Client: The site I want to cover mixes exposed greasy side chains with charged and polar ones, across strands and loops. How does a helical binder bury the first kind without stranding the second? The target is a bacterial peptidase family U32 C-terminal domain-containing protein, and the minibinder has 90 residues.

Target sequence: MAKGVINLKQVGQVTHYYDKISVAVINLSSKLKVGETVKFSHHDDEFTQTVSSMQKDHQVIEKAGKGEEIAIKTDKKVKSGDKVYLVS

Starting design: SQESRPTSQMFKQLEKYLSKEEFDEFLILWAQAIENFVKERNALKKAAGREDRRAIVEKYGKRGRELMKKMMPYIEKVEKKMRAAGEMPQ

The predicted pose of the binder on its target:
Amino acid sequence: MAKGVINLKQVGQVTHYYDKISVAVINLSSKLKVGETVKFSHHDDEFTQTVSSMQKDHQVIEKAGKGEEIAIKTDKKVKSGDKVYLVS
Amino acid sequence: SQESRPTSQMFKQLEKYLSKEEFDEFLILWAQAIENFVKERNALKKAAGREDRRAIVEKYGKRGRELMKKMMPYIEKVEKKMRAAGEMPQ
Repeated sequence: MAKGVINLKQVGQVTHYYDKISVAVINLSSKLKVGETVKFSHHDDEFTQTVSSMQKDHQVIEKAGKGEEIAIKTDKKVKSGDKVYLVS
Repeated sequence: SQESRPTSQMFKQLEKYLSKEEFDEFLILWAQAIENFVKERNALKKAAGREDRRAIVEKYGKRGRELMKKMMPYIEKVEKKMRAAGEMPQ
């Protein structure tokens, strides 16, 4: 079995990162809820984290769907283009 | 108003019309406002009763209004500059 055998569903892509406050702006390609675990991936670099909060349009939200732009505080630095996958 | 726009659009507009120092201050205030709201939501989940919930709402509501008061001048400054430049959306 090839490396990276876990085929996680991509739920979004990072469009911008505000390093000053550790916030990633993400365009969703699938639904996402607070409490789910996501993986941020860029080539060989990746990490997982729980979505502890989400923001959309200046409001804290509990869920968002395909086509929505959201903001998440990240545990590690990310950058534009990084893919976001649902883990659990 | 600016408050109804996607976060990325609002930040791009603020960044265009504010100095770097002003934009960094706005970002910090914005992040504090999000954190304050999240703390309120988490505290309300653990609240024991009506008086406890009322105290939580009052505490975090006061903080939220203080943060908004600090952010609003930046928002208003940018809106004024956009209007003067003819860049306000219709």

Consultant: In the starting model, the binder's opening loop and helix 1 hydrogen-bond to target Q55, H58 and E69. Helix 2 runs from target Y18 and I21 to V60 and E62. All structures and outcomes here are computed, with each mutation's effect inferred from a predicted interface rather than measured. Each design is built on and compared with the current lead, initially the starting design.

Client: My colleague thinks E3->L/R41->L binds more poorly than the current lead. Is that true?

Consultant: Yes, it is predicted to bind far more poorly. Binder R41, on helix 2, forms a salt bridge with target E62, while E3, in the opening loop, has no steady partner. Leucine cannot pair with a charge, which may matter in this background. But the variant has no reliable pose, and neither mutation can be blamed alone.

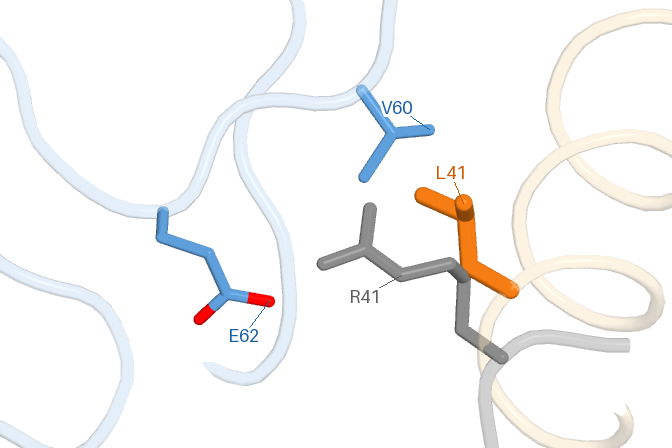
R41->L beside target V60 and E62, with the old side chain gray, the new one orange and target residues blue. Here and below, any dashes link polar atoms that lie close in one sampled model; some don't hold up in repeat predictions, and the text doesn't count them.

Client: Rate F11->L/L27->F as a modification to binding.

Consultant: Most likely very harmful, by the prediction. Binder F11 on helix 1 and L27 on helix 2 both rest against target Y18, and L27 also meets target I21. Swapping them leaves no dependable placement. Since the overall greasiness is unchanged, I infer that it matters where the ring sits.

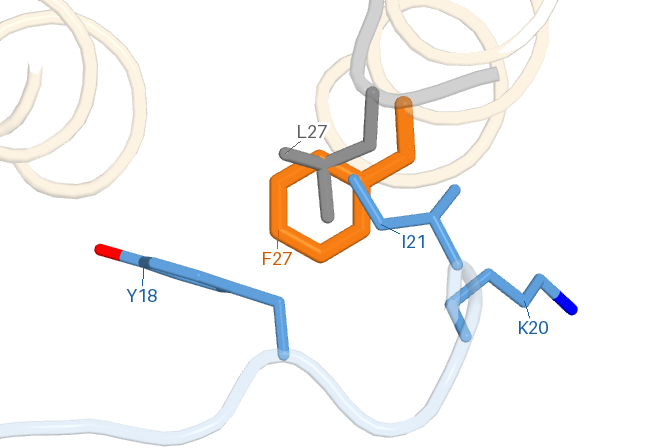
L27->F, laid onto the earlier design's pose, with target Y18, K20 and I21.

Client: Up, down or flat: binding after F11->Y/F23->V?

Consultant: Down, steeply, in the prediction. Both binder phenylalanines lie against target Y18, F23 reaching it from helix 2. Tyrosine adds a hydroxyl that needs a partner, and valine has much less reach. Either could spoil the packing, though the new contacts are too uncertain to read.

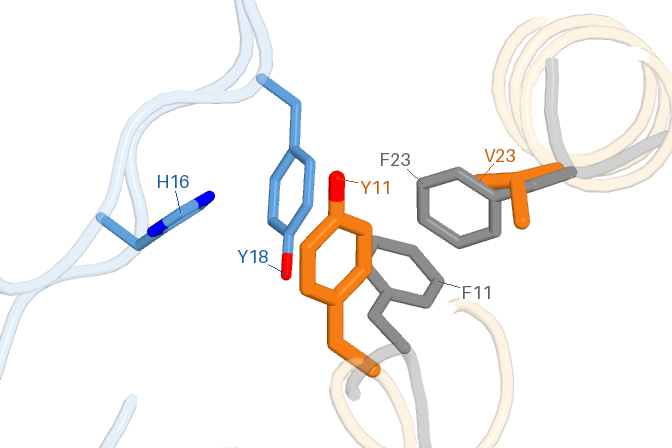
F11->Y/F23->V, laid onto the earlier design's pose, with target H16 and Y18.

Client: Is E3->N/T7->H a gain or a loss for binding?

Consultant: Seemingly a large loss, as modelled. Binder T7, on helix 1, hydrogen-bonds to target Q55 and makes a backbone hydrogen bond with target E69, whereas binder E3 has no steady contact to lose. The variant finds no convincing pose. Histidine may be too bulky this close to the target, but its effect is not isolated.

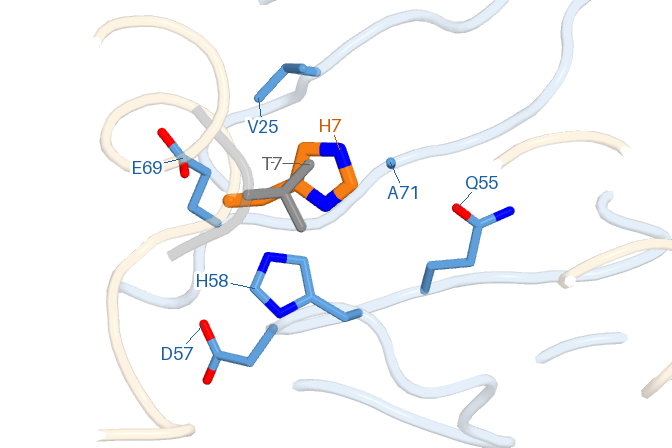
T7->H among target Q55, D57, H58 and E69.

Client: Should I expect L27->E/V38->L to leave binding intact, or change it?

Consultant: Expect a change, much for the worse. Binder L27 covers target Y18 and I21, and V38, farther along helix 2, meets target V60. Glutamate would bring a charge onto a nonpolar patch, where shedding its water is costly. That is a plausible cause, but the variant cannot be placed reliably, and the larger leucine may contribute.

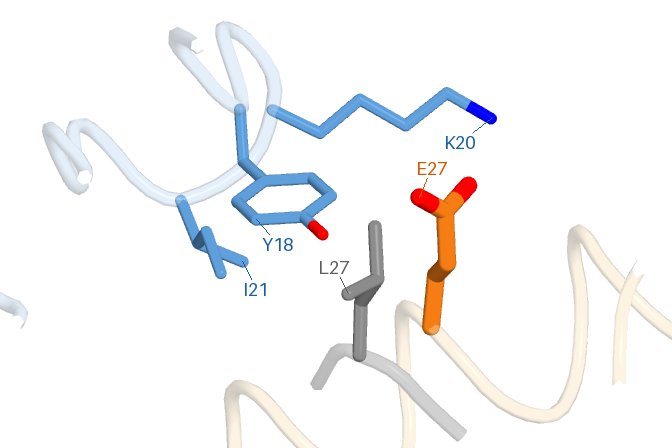
L27->E beside target Y18, K20 and I21.

Client: My colleague suspects S8->N/M10->N weakens binding. Does it?

Consultant: Yes, greatly, according to the prediction. On helix 1, binder S8 holds target E69 through backbone and side-chain hydrogen bonds, and M10 leans on target H58. No trustworthy pose remains. Asparagine may reproduce neither serine's short bonding geometry nor methionine's flexible, nonpolar surface.

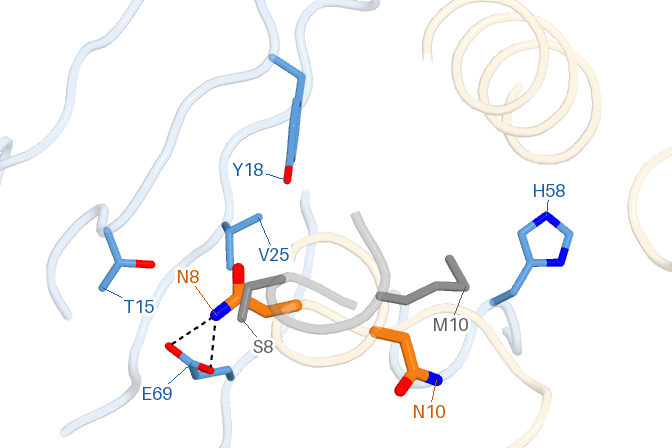
S8->N/M10->N with target Y18, V25, H58 and E69.

Client: How would you rate A31->K/F37->Y?

Consultant: Strongly harmful to predicted binding, most likely. On helix 2, binder A31 sits against target I21, and F37 against target V60. Lysine puts length and charge where a methyl group fits, and tyrosine extends an already large ring. Crowding is possible at either spot, with no clear pose to tell them apart.

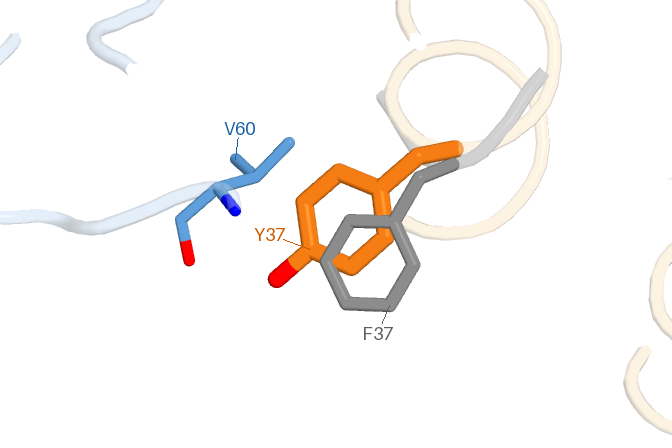
F37->Y, laid onto the earlier design's pose, beside target V60.

Client: Binding after R5->Q/P6->Y: up, down or flat?

Consultant: Far down, as computed. In the binder's loop, R5 makes a backbone hydrogen bond with target H58, and P6 only grazes target D57 and E69. The variant's placement is unresolved. Glutamine could keep a backbone bond, so the old contacts explain little, though losing proline may loosen the loop.

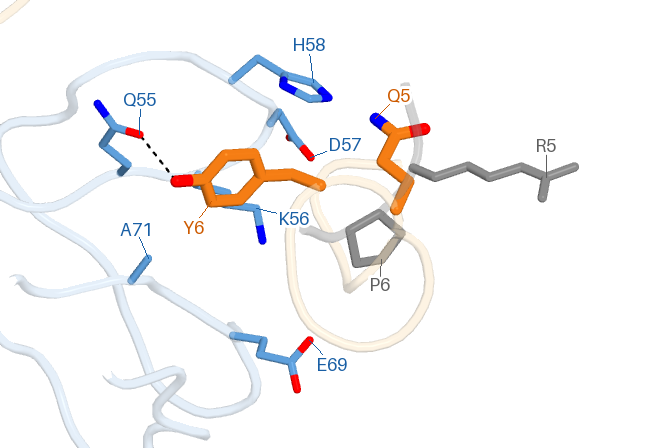
R5->Q/P6->Y near target Q55, D57, H58 and E69.

Client: Would you call Q2->S/L27->I a gain or a loss?

Consultant: Seemingly a heavy loss of predicted binding. Binder Q2, in the loop, has no stable contact, while L27 lies on target Y18 and I21. Isoleucine is just as greasy but branches nearer the backbone, so shape may count here. Without a credible pose or a single mutation, that remains an inference.

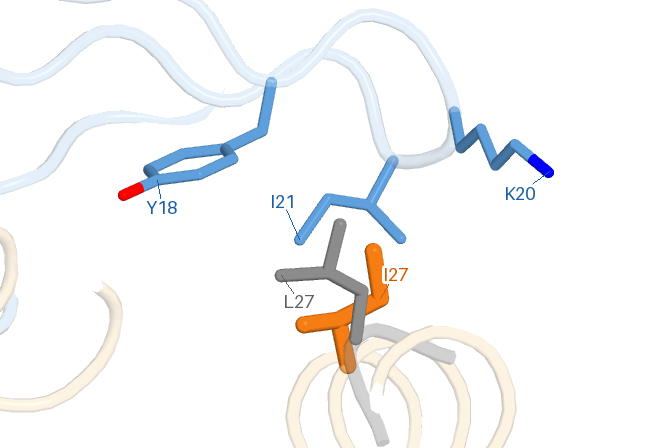
L27->I with target Y18, K20 and I21.

Client: Does F11->W/F37->Y leave binding intact, or change it?

Consultant: It changes predicted binding, much for the worse, so the starting design remains the current lead. Binder F11 touches target Y18, and F37 touches target V60. Both replacements are larger and add a polar group, and the complex no longer settles reliably. Staying aromatic is apparently not enough for at least one position.

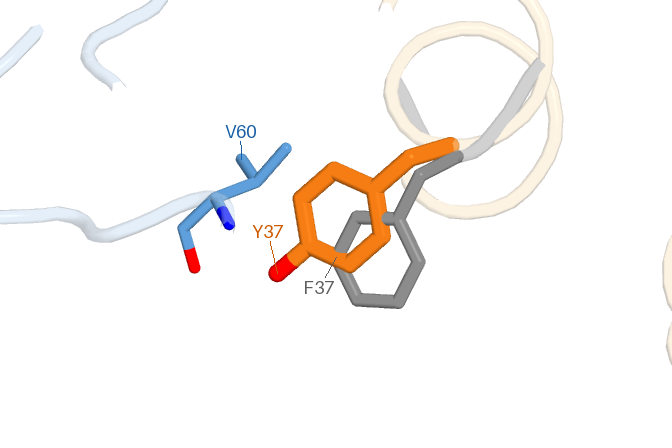
F37->Y, superimposed on the earlier design's pose, with target V60.

Client: Is my colleague right that F23->R/F37->L binds more poorly?

Consultant: Yes, the prediction is far poorer. Binder F23 lies against target Y18, and arginine would replace that nonpolar ring with a flexible, charged chain. Leucine also trims the side chain facing target V60. Either might weaken the packing, but the variant's contacts cannot be established.

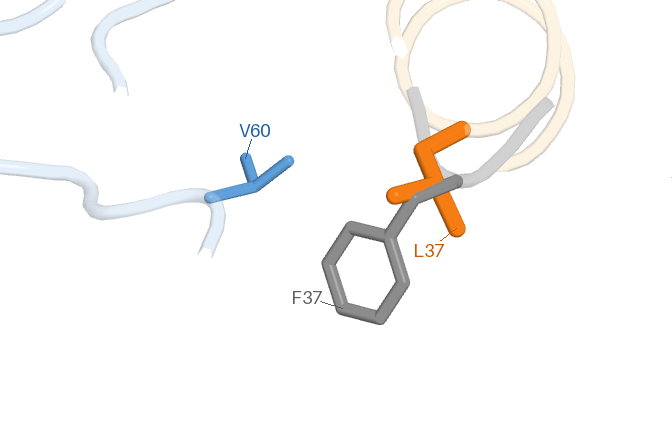
F37->L beside target V60.

Client: Rate I34->F/F37->G for binding.

Consultant: Most likely very beneficial, by the prediction, and it becomes the current lead. Binder I34, on helix 2, touches target Q55 and V60. F34 keeps both and extends to target S53 and M54, while G37 only brushes target V60. Elsewhere, binder W30 gains a hydrogen bond to target H58, V38 reaches target S53, and R41 meets target V60.

Removing one ring may make room for another a helical turn away, letting the helix seat more closely. The mutations come together, so the credit belongs to the pair.

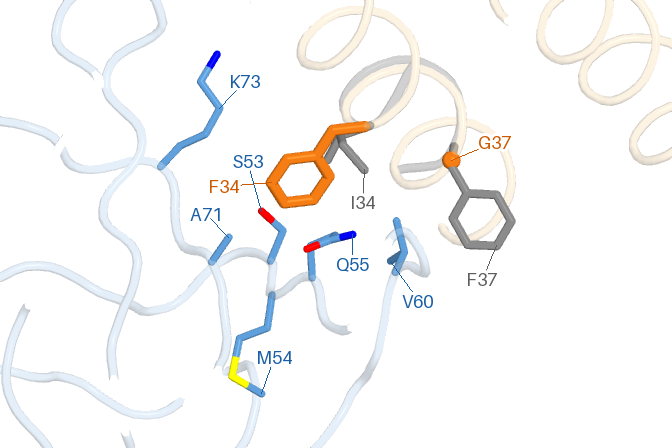
I34->F/F37->G with target S53, M54, Q55 and V60.

Client: Up, down or flat after P6->S/Y17->H?

Consultant: Flat, near enough, in predicted binding, and neither mutation is carried forward. Binder P6 skims target D57 and E69, and serine does likewise while also brushing target H58. Binder position 17, on helix 1, has no steady contact before or after. Both seem peripheral, and the current lead does not appear to need proline's stiffness.

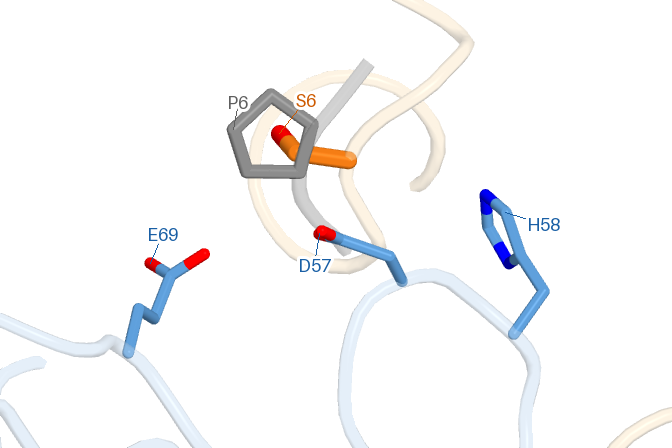
P6->S near target D57, H58 and E69.

Client: Is L27->I/F34->Y a gain or a loss, in your view?

Consultant: Seemingly a large loss, as modelled, with no reliable pose. Binder F34 fits against target S53, M54, Q55 and V60, where an added hydroxyl might lack room or a partner. However, L27->I again alters the contact with target Y18 and I21. Both designs containing it fare badly, so tyrosine may not be responsible.

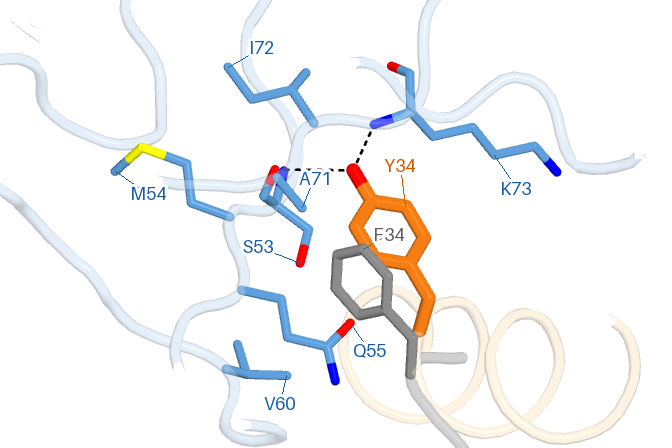
F34->Y among target S53, M54, Q55 and V60.

Client: Should I expect F11->L/R41->L to preserve binding, or change it?

Consultant: Expect it to change, greatly for the worse. In the current lead, binder R41 hydrogen-bonds to the backbone of target S52 and I61, lies against V60 and E62, and forms a salt bridge with E62. L41 keeps only the packing against target E62. Binder L11 still touches target Y18, though without an aromatic face, and binder T7 loses its hydrogen bond to target Q55. This design alone cannot say which loss matters.

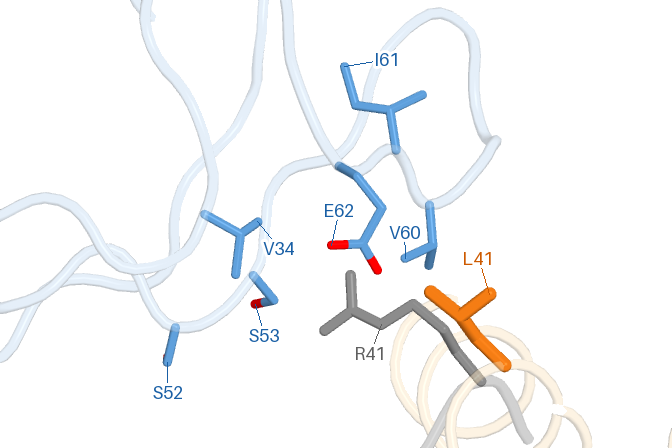
R41->L with target S52, V60, I61 and E62.

Client: My colleague expects F11->D/D24->P to bind more poorly than the current lead. Do you agree?

Consultant: Yes, far more poorly in the prediction. Binder D11 trades packing against target Y18 for hydrogen bonds to it, but brings a negative charge close to target E69. Binder D24 rests on target K20, while proline makes no steady contact and may distort helix 2.

The pose shifts. Binder W30 gains target Y18, and F34 gains target V23 and A71. Meanwhile, binder M10 leaves target H58, I28 leaves target K20, and T7 loses its bond to target Q55. The new contacts apparently do not repay the repulsion and lost packing.

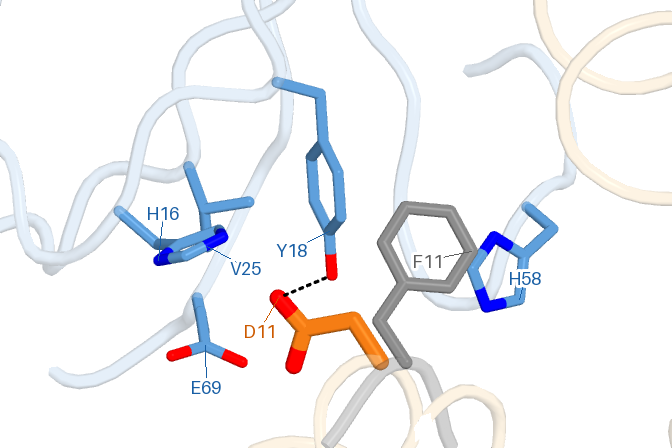
F11->D with target H16, Y18, H58 and E69.

Client: How do you rate Q2->L/R41->L?

Consultant: Beneficial, most likely: a clear predicted improvement that becomes the current lead. Binder position 2 has no steady contact either way. L41 gives up arginine's salt bridge, hydrogen bonds and contact with target V60, retaining packing against target E62. Binder E3 gains a backbone hydrogen bond with target H58, and T7 loses its bond to target Q55.

These contacts do not fully explain the gain, and neither mutation is isolated. Still, arginine is evidently dispensable here, which points to F11->L as the likelier problem in F11->L/R41->L.

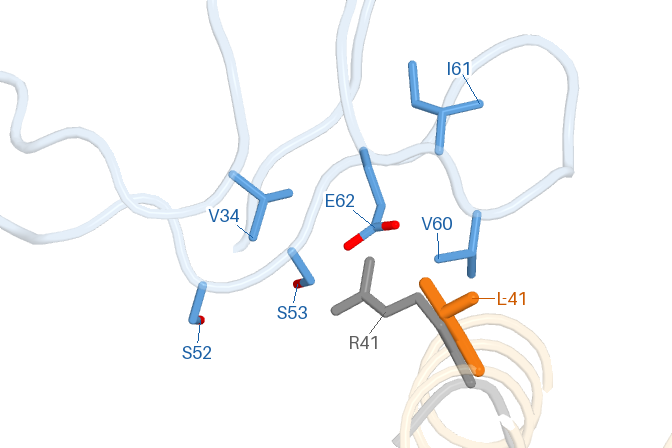
R41->L beside target S52, S53, V60, I61 and E62.

Client: Which design comes out best overall?

Consultant: The one carrying Q2->L/I34->F/F37->G/R41->L. It is predicted to bind far better than the start, and its interface is modelled with confidence.

Final sequence: SLESRPTSQMFKQLEKYLSKEEFDEFLILWAQAFENGVKELNALKKAAGREDRRAIVEKYGKRGRELMKKMMPYIEKVEKKMRAAGEMPQ

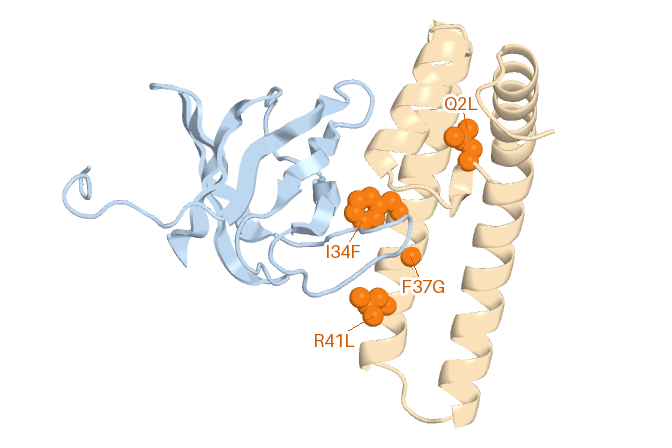
The whole final complex, with the target pale blue, the binder pale orange and side chains that differ from the start as orange spheres.

Client: What does this target want from a binder?

Consultant: The predictions favor closely fitted nonpolar side chains over two patches. Around target Y18 and I21, they favor binder F11, F23, L27 and a small A31, with D24 and I28 against target K20. Around target S53 to V60, they favor binder F34 paired with G37, supported by V38. Binder W30 links the patches, touching target I21, V23 and Q55 and hydrogen-bonding to H58.

Polar contacts secure the edges. Binder E3 and R5 make backbone hydrogen bonds with target H58, which binder M10 also covers, and the small T7 and S8 bond to target E69. At target E62, binder L41 supplies packing and K45 a salt bridge.

The predictions argue against adding charge around target Y18 and I21, reshaping binder F11 or L27 even conservatively, and enlarging binder T7 or S8. Because every design changes two residues, these warnings are firmest at binder positions 11 and 27, where varied replacements all accompany a large predicted loss.